Q: The target is the nucleoside triphosphatase YtkD from Bacillaceae: MYQFQDQNDCQVRLTFEEPGFVKNAKHIWVVCRYNGSWLLTRHKMRGLEFPGGKVEKGETLVDAAKREVREETGAEIEALHFIGQYEVKCGQSIMYKTIFFATISNVAKKTYYYETNGPVLLEELPAELSSQSEFSFIMKDQVLTYTMEQINKLQLI

The starting binder is a nanobody: QVQLVESGGGPVEAGGSLRLSCAASGRNISKYFIAWFRQAPGKEREFLSVLNWETGRTSIADSVKGRFTMSRDPAKITVYLQMNGLKPEDTAVYYCAAQRIAPSDSLTDEEDYDDWGQGTQVTVSS

Folding the sequences together gives this model.
């Protein structure tokens, strides 16, 4: 269990135990790996980030992960692994995001990526993301740091 | 929590222009996305645009891209919606709304906005 603040002064709790804090988180976030590179999307308002979104009515968390990755990047998930879940508390508002790691089988070019400008492949992430204006605030707290440590611990890359 | 008050609506001829204002007040405005929505008679609310207060970055819905632009004045703590080339189908009540910045992936869903203004009527005549 980890606890810290994000860049918006919201309280964050992070666990790597399954199923996490809640069984049915309403949001997912997918750390994507394709051919030795990280697959991100360029969000129109937030910048570079791993894909994610809300779980829609009738979807499982897995369904939502596949749909959001396809919508925002054109990518097809080969394998999907539960990593953890984090709670974000901003005042009285609480949200839960389930973290997945995904290996990608292919990336198809699309003409429309909804709220994003499509996929971006990076061989490596910058060492100091918090100073990189092109990256989304989602990438700039310890959620990403601890998630990458867990992915390595699990030997998924 | 943010309080929002829209103004600048009214009648306008087709092809004309209007600038709507949304005066904001409350703590930590820099922690919010501010958005414009509209609701035409008999229709659901429609997302138009969103602004990150801290950075000034904006995104505009495809349906109004090229005609509408969003901006802010930090000194007046106000956001604007500049509407050009107005058409009769732009007739609606226009709402300003605020959402606290969080790692949510949706900026276009009205359900995610907790603070709303009362709206200002825009009526475009032919």

How does it sit on the target?

A: Its poses, like all the effects on binding that follow, are computed guesses, presumably reasonable but never measured. Numbering runs sequentially along each chain, with no antibody scheme. The binder's F33, V50, R57, S59 and L107 gather around M45, in a target loop. In CDR3, I101 and P103 lie against a largely nonpolar target surface that includes V88 and F137, while R100 hydrogen-bonds to the backbone of target N8. The binder's D109 and D112 form salt bridges with target K54, and its K31 pairs with target D9.

Q: What do the substitutions N52S, P103L, S104A and D112E do to the nanobody?

A: N52 grazes target M45 and S104 grazes target H27 and R46, while P103 and D112 sit as described. The candidate is predicted to bind worse. L103 shifts toward target C90, S93 and M95, and E112 keeps the salt bridge, but K31 loses its own. That loss may contribute, though no single cause stands out.

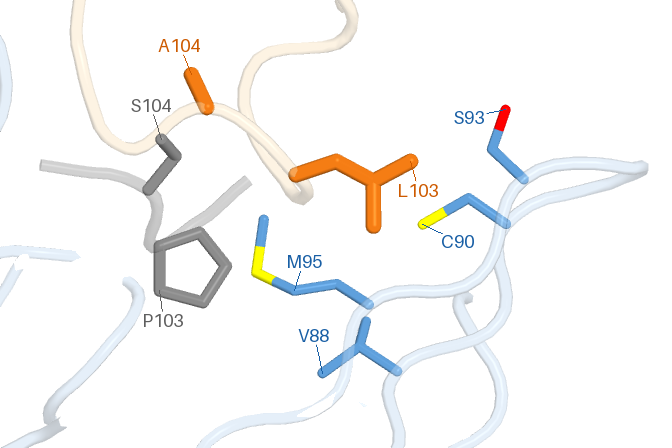
P103L and S104A near target V88, C90, S93 and M95, with the old binder laid onto the new pose, old side chains gray, new ones orange and target residues blue. Throughout, dashed lines are the polar contacts of just the one model drawn; the text counts only contacts that most of the models share.

Q: What about I101S with S104W?

A: I101 rests on target N8 and F137, and S104 makes only glancing contact. The calculation strongly disfavors the pair and finds no reliable pose. Serine may give up useful nonpolar contact, or tryptophan may not fit.

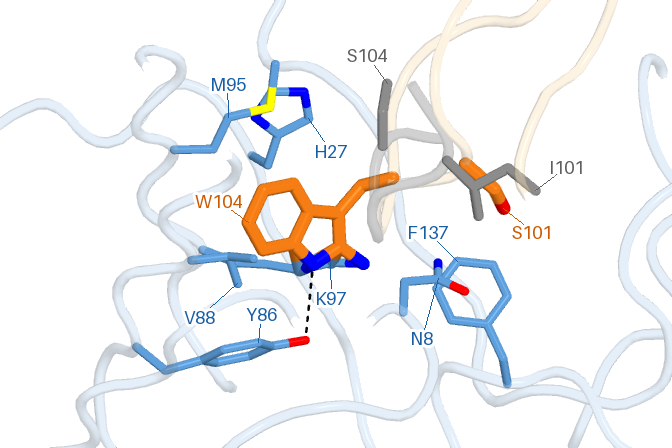
S104W and I101S with target N8, H27, M95 and F137.

Q: And R57K, R100H, P103L and S104I?

A: R57 lies on target M45, R100 bonds to target N8, and P103 and S104 are as before. This set is predicted to improve binding, so it becomes the parent, the design that later substitutions build on. K57 adds a hydrogen bond to the backbone of target K44. H100 meets target N8 and C90, and L103 covers target C90, S93 and M95, plausibly a good match for those strands. Since P103L also appeared in a disfavored candidate, the combination seems to matter.

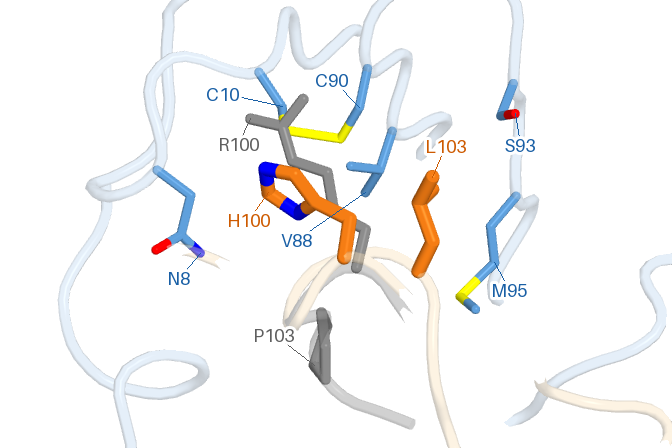
P103L and R100H near target N8, C90, S93 and M95, with the old binder laid onto the new pose.

Q: How do K31Y, F33M, K57W and S106Y fare?

A: K31 touches target N8, F33 and K57 touch target M45, and S106 hydrogen-bonds to target E115. Predicted binding is about unchanged, and the parent stays. M33 and W57 still cover target M45, Y31 reaches target D9, and Y106 bonds to target E68. These gains may offset the lost hydrogen bonds of K57 and D105.

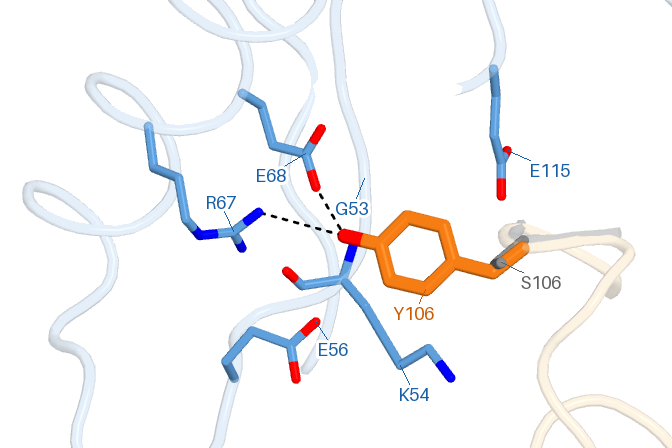
S106Y with target K54, E68 and E115.

Q: What happens with L51G, K57R, L107F and D109A?

A: L51 skims target M45, K57 bonds to target K44, L107 sits on target H43 and M45, and D109 pairs with target K54. The modelled interaction gets weaker. F107 makes broader contact and R57 bonds to the backbone of target R46, but A109 holds nothing. The missing salt bridge is a plausible cost, as is a flexible glycine at 51.

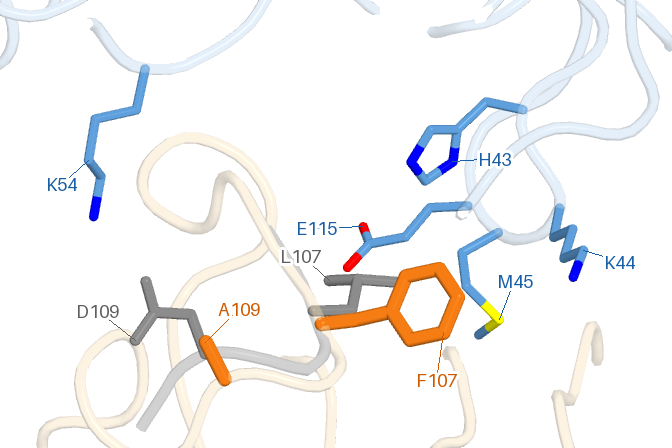
L107F and D109A with target H43, M45, K54 and E115.

Q: Next, N52F, A102G, L107K and D114Q?

A: A102 touches target N8, and L107 target H43 and M45; N52 and D114 are marginal. The candidate is predicted to bind much worse. K107 forms a salt bridge with target E115 but leaves target H43, and G102 only brushes its neighbours. A new charge pair may be poor payment for lost nonpolar packing.

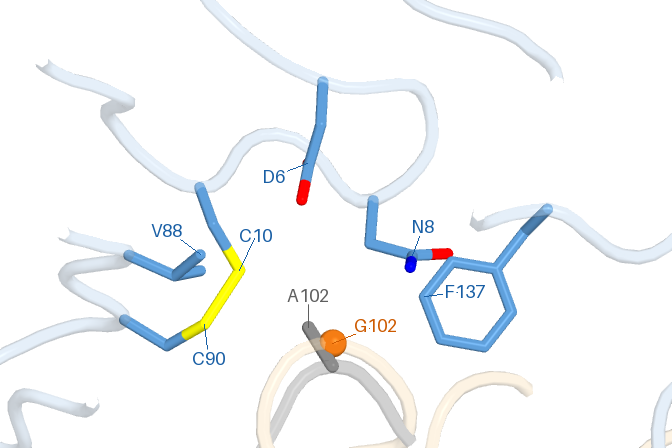
A102G with target N8, C10, V88, C90 and F137.

Q: What of K57F, S59I, H100F and L103I?

A: K57 and S59 flank target M45, H100 meets target N8 and C90, and L103 lies along the strand surface around target S93. Together they are predicted to impair binding severely. F57 cannot make lysine's hydrogen bond, and both F100 and I101 lose target N8, although I103 spreads further. Phenylalanine may suit that polar neighbour less well than histidine.

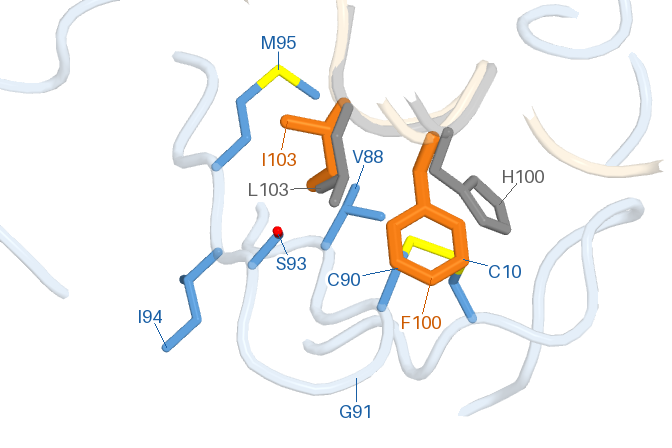
L103I and H100F with target V88, C90, S93, I94 and M95.

Q: And A102M with D112W?

A: A102 contacts target N8, and D112 pairs with target K54. The modelled interaction gets far weaker. M102 reaches target C10, V88 and F137, and W112 lies on target H27, K54 and M95. Yet the salt bridges at both 109 and 112 vanish, with E111 stepping in. The bulk probably displaces CDR3.

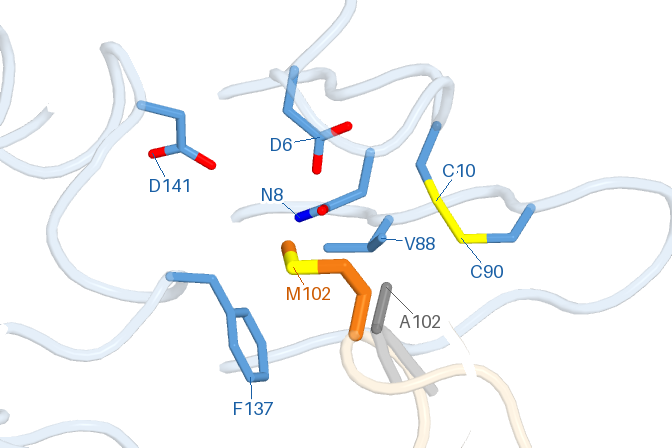
A102M with target N8, C10, V88 and F137.

Q: How about S59E and I101T?

A: S59 touches target M45, and I101 target N8 and F137. The calculation disfavors this candidate. E59 adds contact with target K44, and T101 hydrogen-bonds to target N8 while still touching F137. As with serine earlier, a smaller polar residue at 101 may be an inferior partner for the aromatic ring.

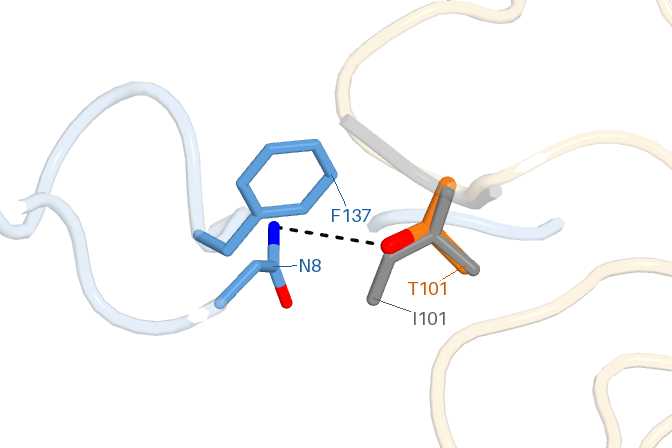
I101T with target N8 and F137.

Q: What do S59Y and L103I give?

A: S59 again starts on target M45, and L103 on target C90, S93 and M95. The calculation sees no real difference, so the parent is kept. Y59 extends to target K44, and I103 retains leucine's partners. Either aliphatic residue seems acceptable, suggesting that L103I was not the main problem in its earlier combination.

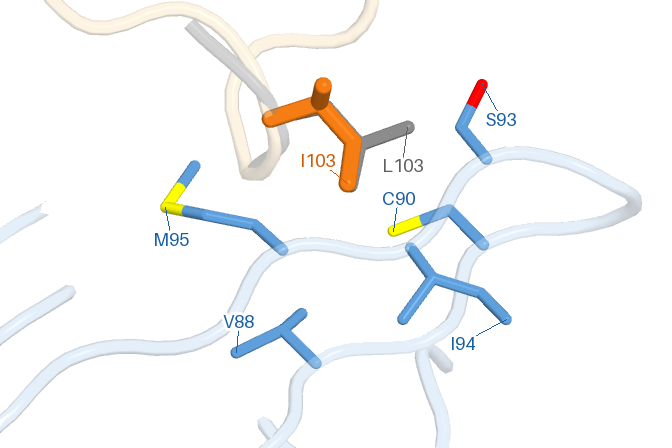
L103I with target V88, C90, S93, I94 and M95.

Q: And F33R, S59I, A102P and D105T?

A: F33 and S59 contact target M45, A102 contacts target N8, and D105 hydrogen-bonds to target H27 and, through its backbone, R46. Predicted binding is far worse, with no trustworthy pose. A charge beside the methionine or a proline constraining CDR3 could be responsible, but there are no contacts to judge by.

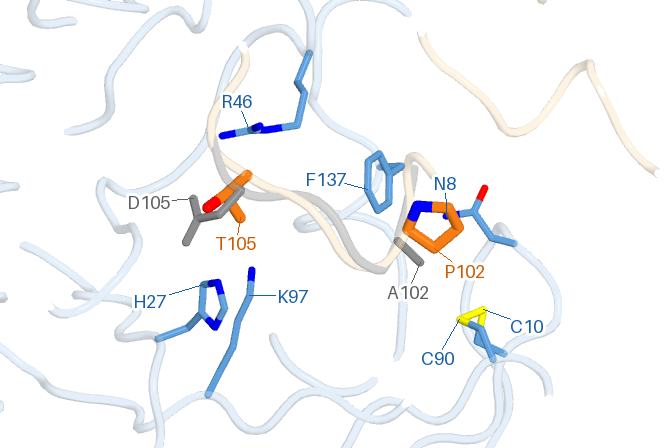
D105T and A102P with target N8, H27, R46 and F137.

Q: What comes of A102N and T108Y?

A: A102 sits by target N8, and T108 hydrogen-bonds to target E115. The pair is predicted to impair binding. N102 bonds to target D6 and N8 and touches much of the nearby surface, while Y108 merely leans on target E115. Losing threonine's bond, or partly burying an amide, may outweigh the added contacts.

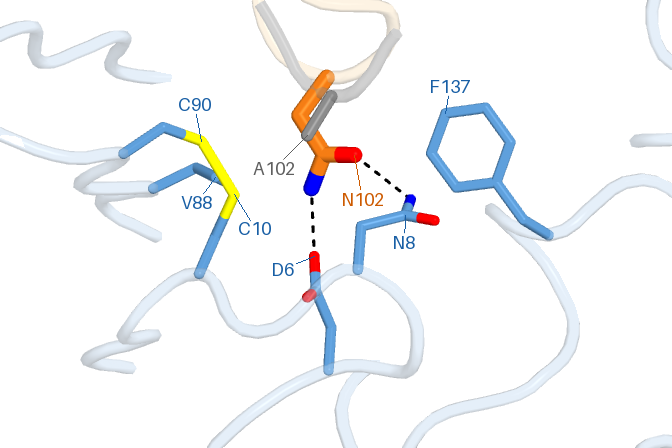
A102N with target D6, N8, V88 and F137.

Q: How do V50F and T58S compare with the parent?

A: V50 rests against target M45, which T58 hardly reaches. They are heavily disfavored by the calculation. F50 still touches the methionine, but S59 loses it and L107 loses target H43, while S58 has no stable contact. The ring probably crowds this cluster.

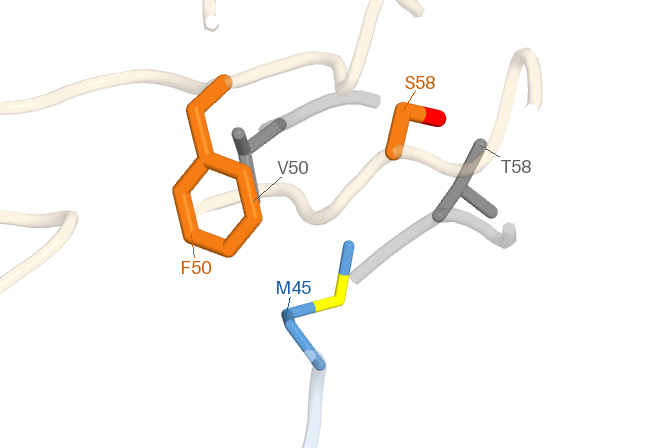
V50F and T58S with target M45.

Q: What about D105G with D112E?

A: D105 bonds to target H27 and R46, and D112 to target K54. The modelled interaction gets stronger, and this candidate is the new parent. G105 keeps the backbone bond to target R46, while the longer E112 takes over the bond to target H27. Around target K54, E111 gains a salt bridge and S106 a bond to the backbone. Glycine may make room for this rearrangement, which E112 did not produce in its earlier combination.

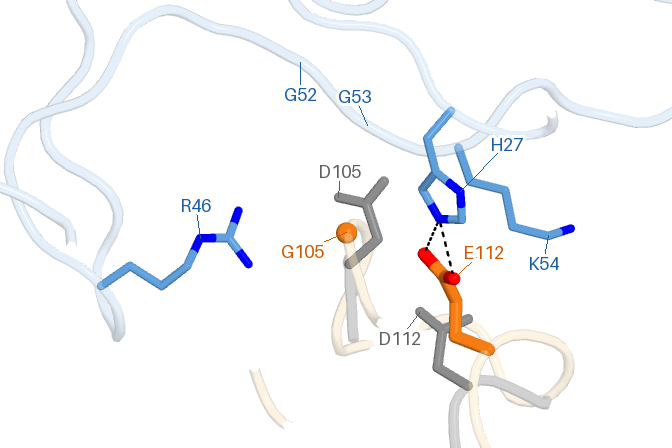
D105G and D112E with target H27, R46 and K54.

Q: And T55D with H100R?

A: T55 has no lasting target contact, and H100 touches target N8 and C90. This candidate is predicted to bind far worse. D55 remains out of contact, R100 keeps only target C90, and I101 also slips off target N8. That echoes F100 and suggests that histidine seats the loop better, though an effect of the new aspartate cannot be excluded.

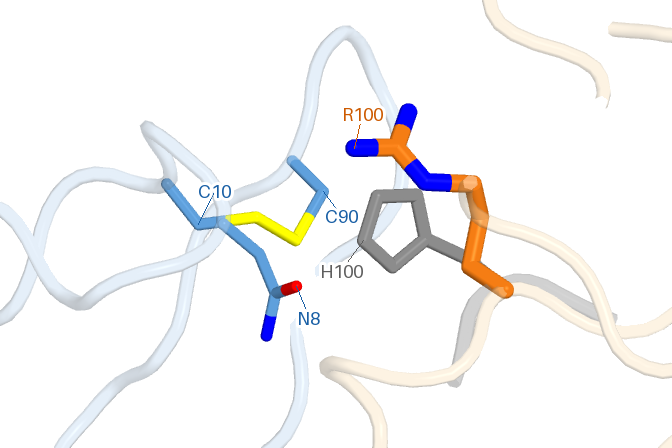
H100R with target N8, C10 and C90.

Q: What do L51M and L107F do?

A: L51 is only just in touch with target M45; L107 lies on target H43 and M45, with a backbone bond to E115. The calculation favors the pair, and both are carried forward. M51 stays peripheral, while F107 keeps leucine's contacts and also rests on target E115. The broader ring probably fills this site better, implying that its earlier setback came from the accompanying substitutions.

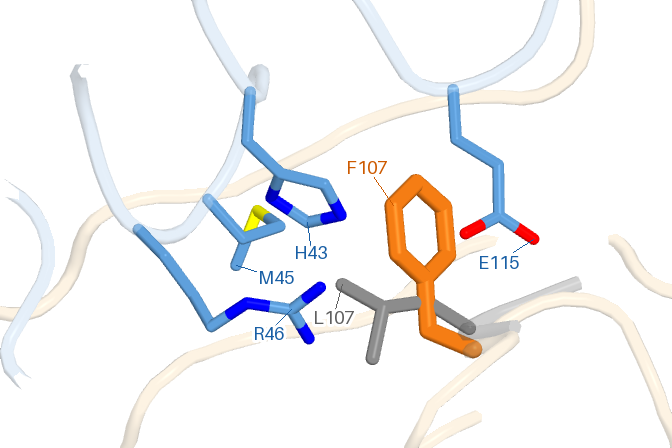
L107F with target H43, M45, R46 and E115.

Q: How about F33Y and L103Q?

A: F33 contacts target M45, and L103 now covers target V88, C90 and S93. The modelled interaction weakens sharply. Y33 stays on the methionine, but Q103 touches only target M95, and H100 loses its target partners. A polar amide likely suits this mostly nonpolar surface poorly.

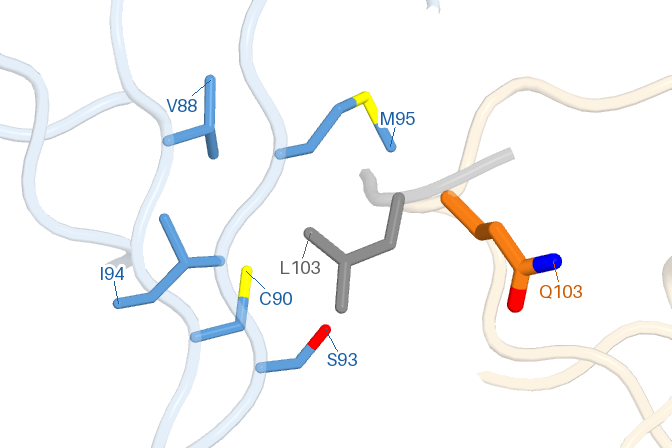
L103Q with target V88, C90, S93 and M95.

Q: And G105K with S106G?

A: G105 lightly brushes target H27 and R46, and S106 hydrogen-bonds to the backbone of target K54. These are predicted to impair binding greatly. K105 settles on target H27, but G106 loses serine's bond, and D109 and E112 no longer lie against target K54. A positive charge near target R46 and K54 may also be unwelcome.

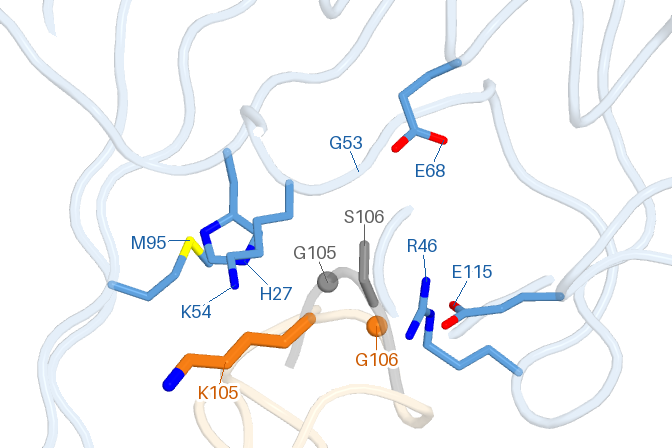
G105K and S106G with target H27, R46 and K54.

Q: Which design comes out best overall?

A: The one carrying L51M, R57K, R100H, P103L, S104I, D105G, L107F and D112E. It is predicted to bind far better than the start, with a confidently modelled interface: QVQLVESGGGPVEAGGSLRLSCAASGRNISKYFIAWFRQAPGKEREFLSVMNWETGKTSIADSVKGRFTMSRDPAKITVYLQMNGLKPEDTAVYYCAAQHIALIGSFTDEEEYDDWGQGTQVTVSS

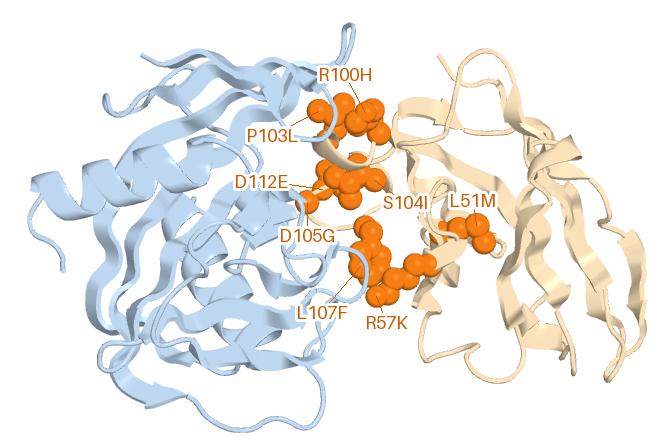
The whole final complex, with the target pale blue, the binder pale orange and side chains that differ from the start as orange spheres.

Q: What does this target want from a binder?

A: The predictions favor a snug, mostly nonpolar cluster around target M45, made of the binder's F33, compact V50, S59 and aromatic F107, with K57 bonding to the backbone of target K44. Across target N8, V88, C90 and F137, they favor histidine at binder position 100, isoleucine at 101, alanine at 102 and leucine or isoleucine at 103. Around target K54 and H27, they favor acidic side chains at 109, 111 and 112, with glycine at 105 and a hydrogen-bonding residue at 106, while T108 holds target E115.

Disfavored candidates include those with bulk at 50, 102 or 112, polar side chains at 101 or 103, lysine at 105 or 107, or no acid at 109. Because substitutions came in groups, these preferences are inferences, and extra contacts alone often fail to improve predicted binding.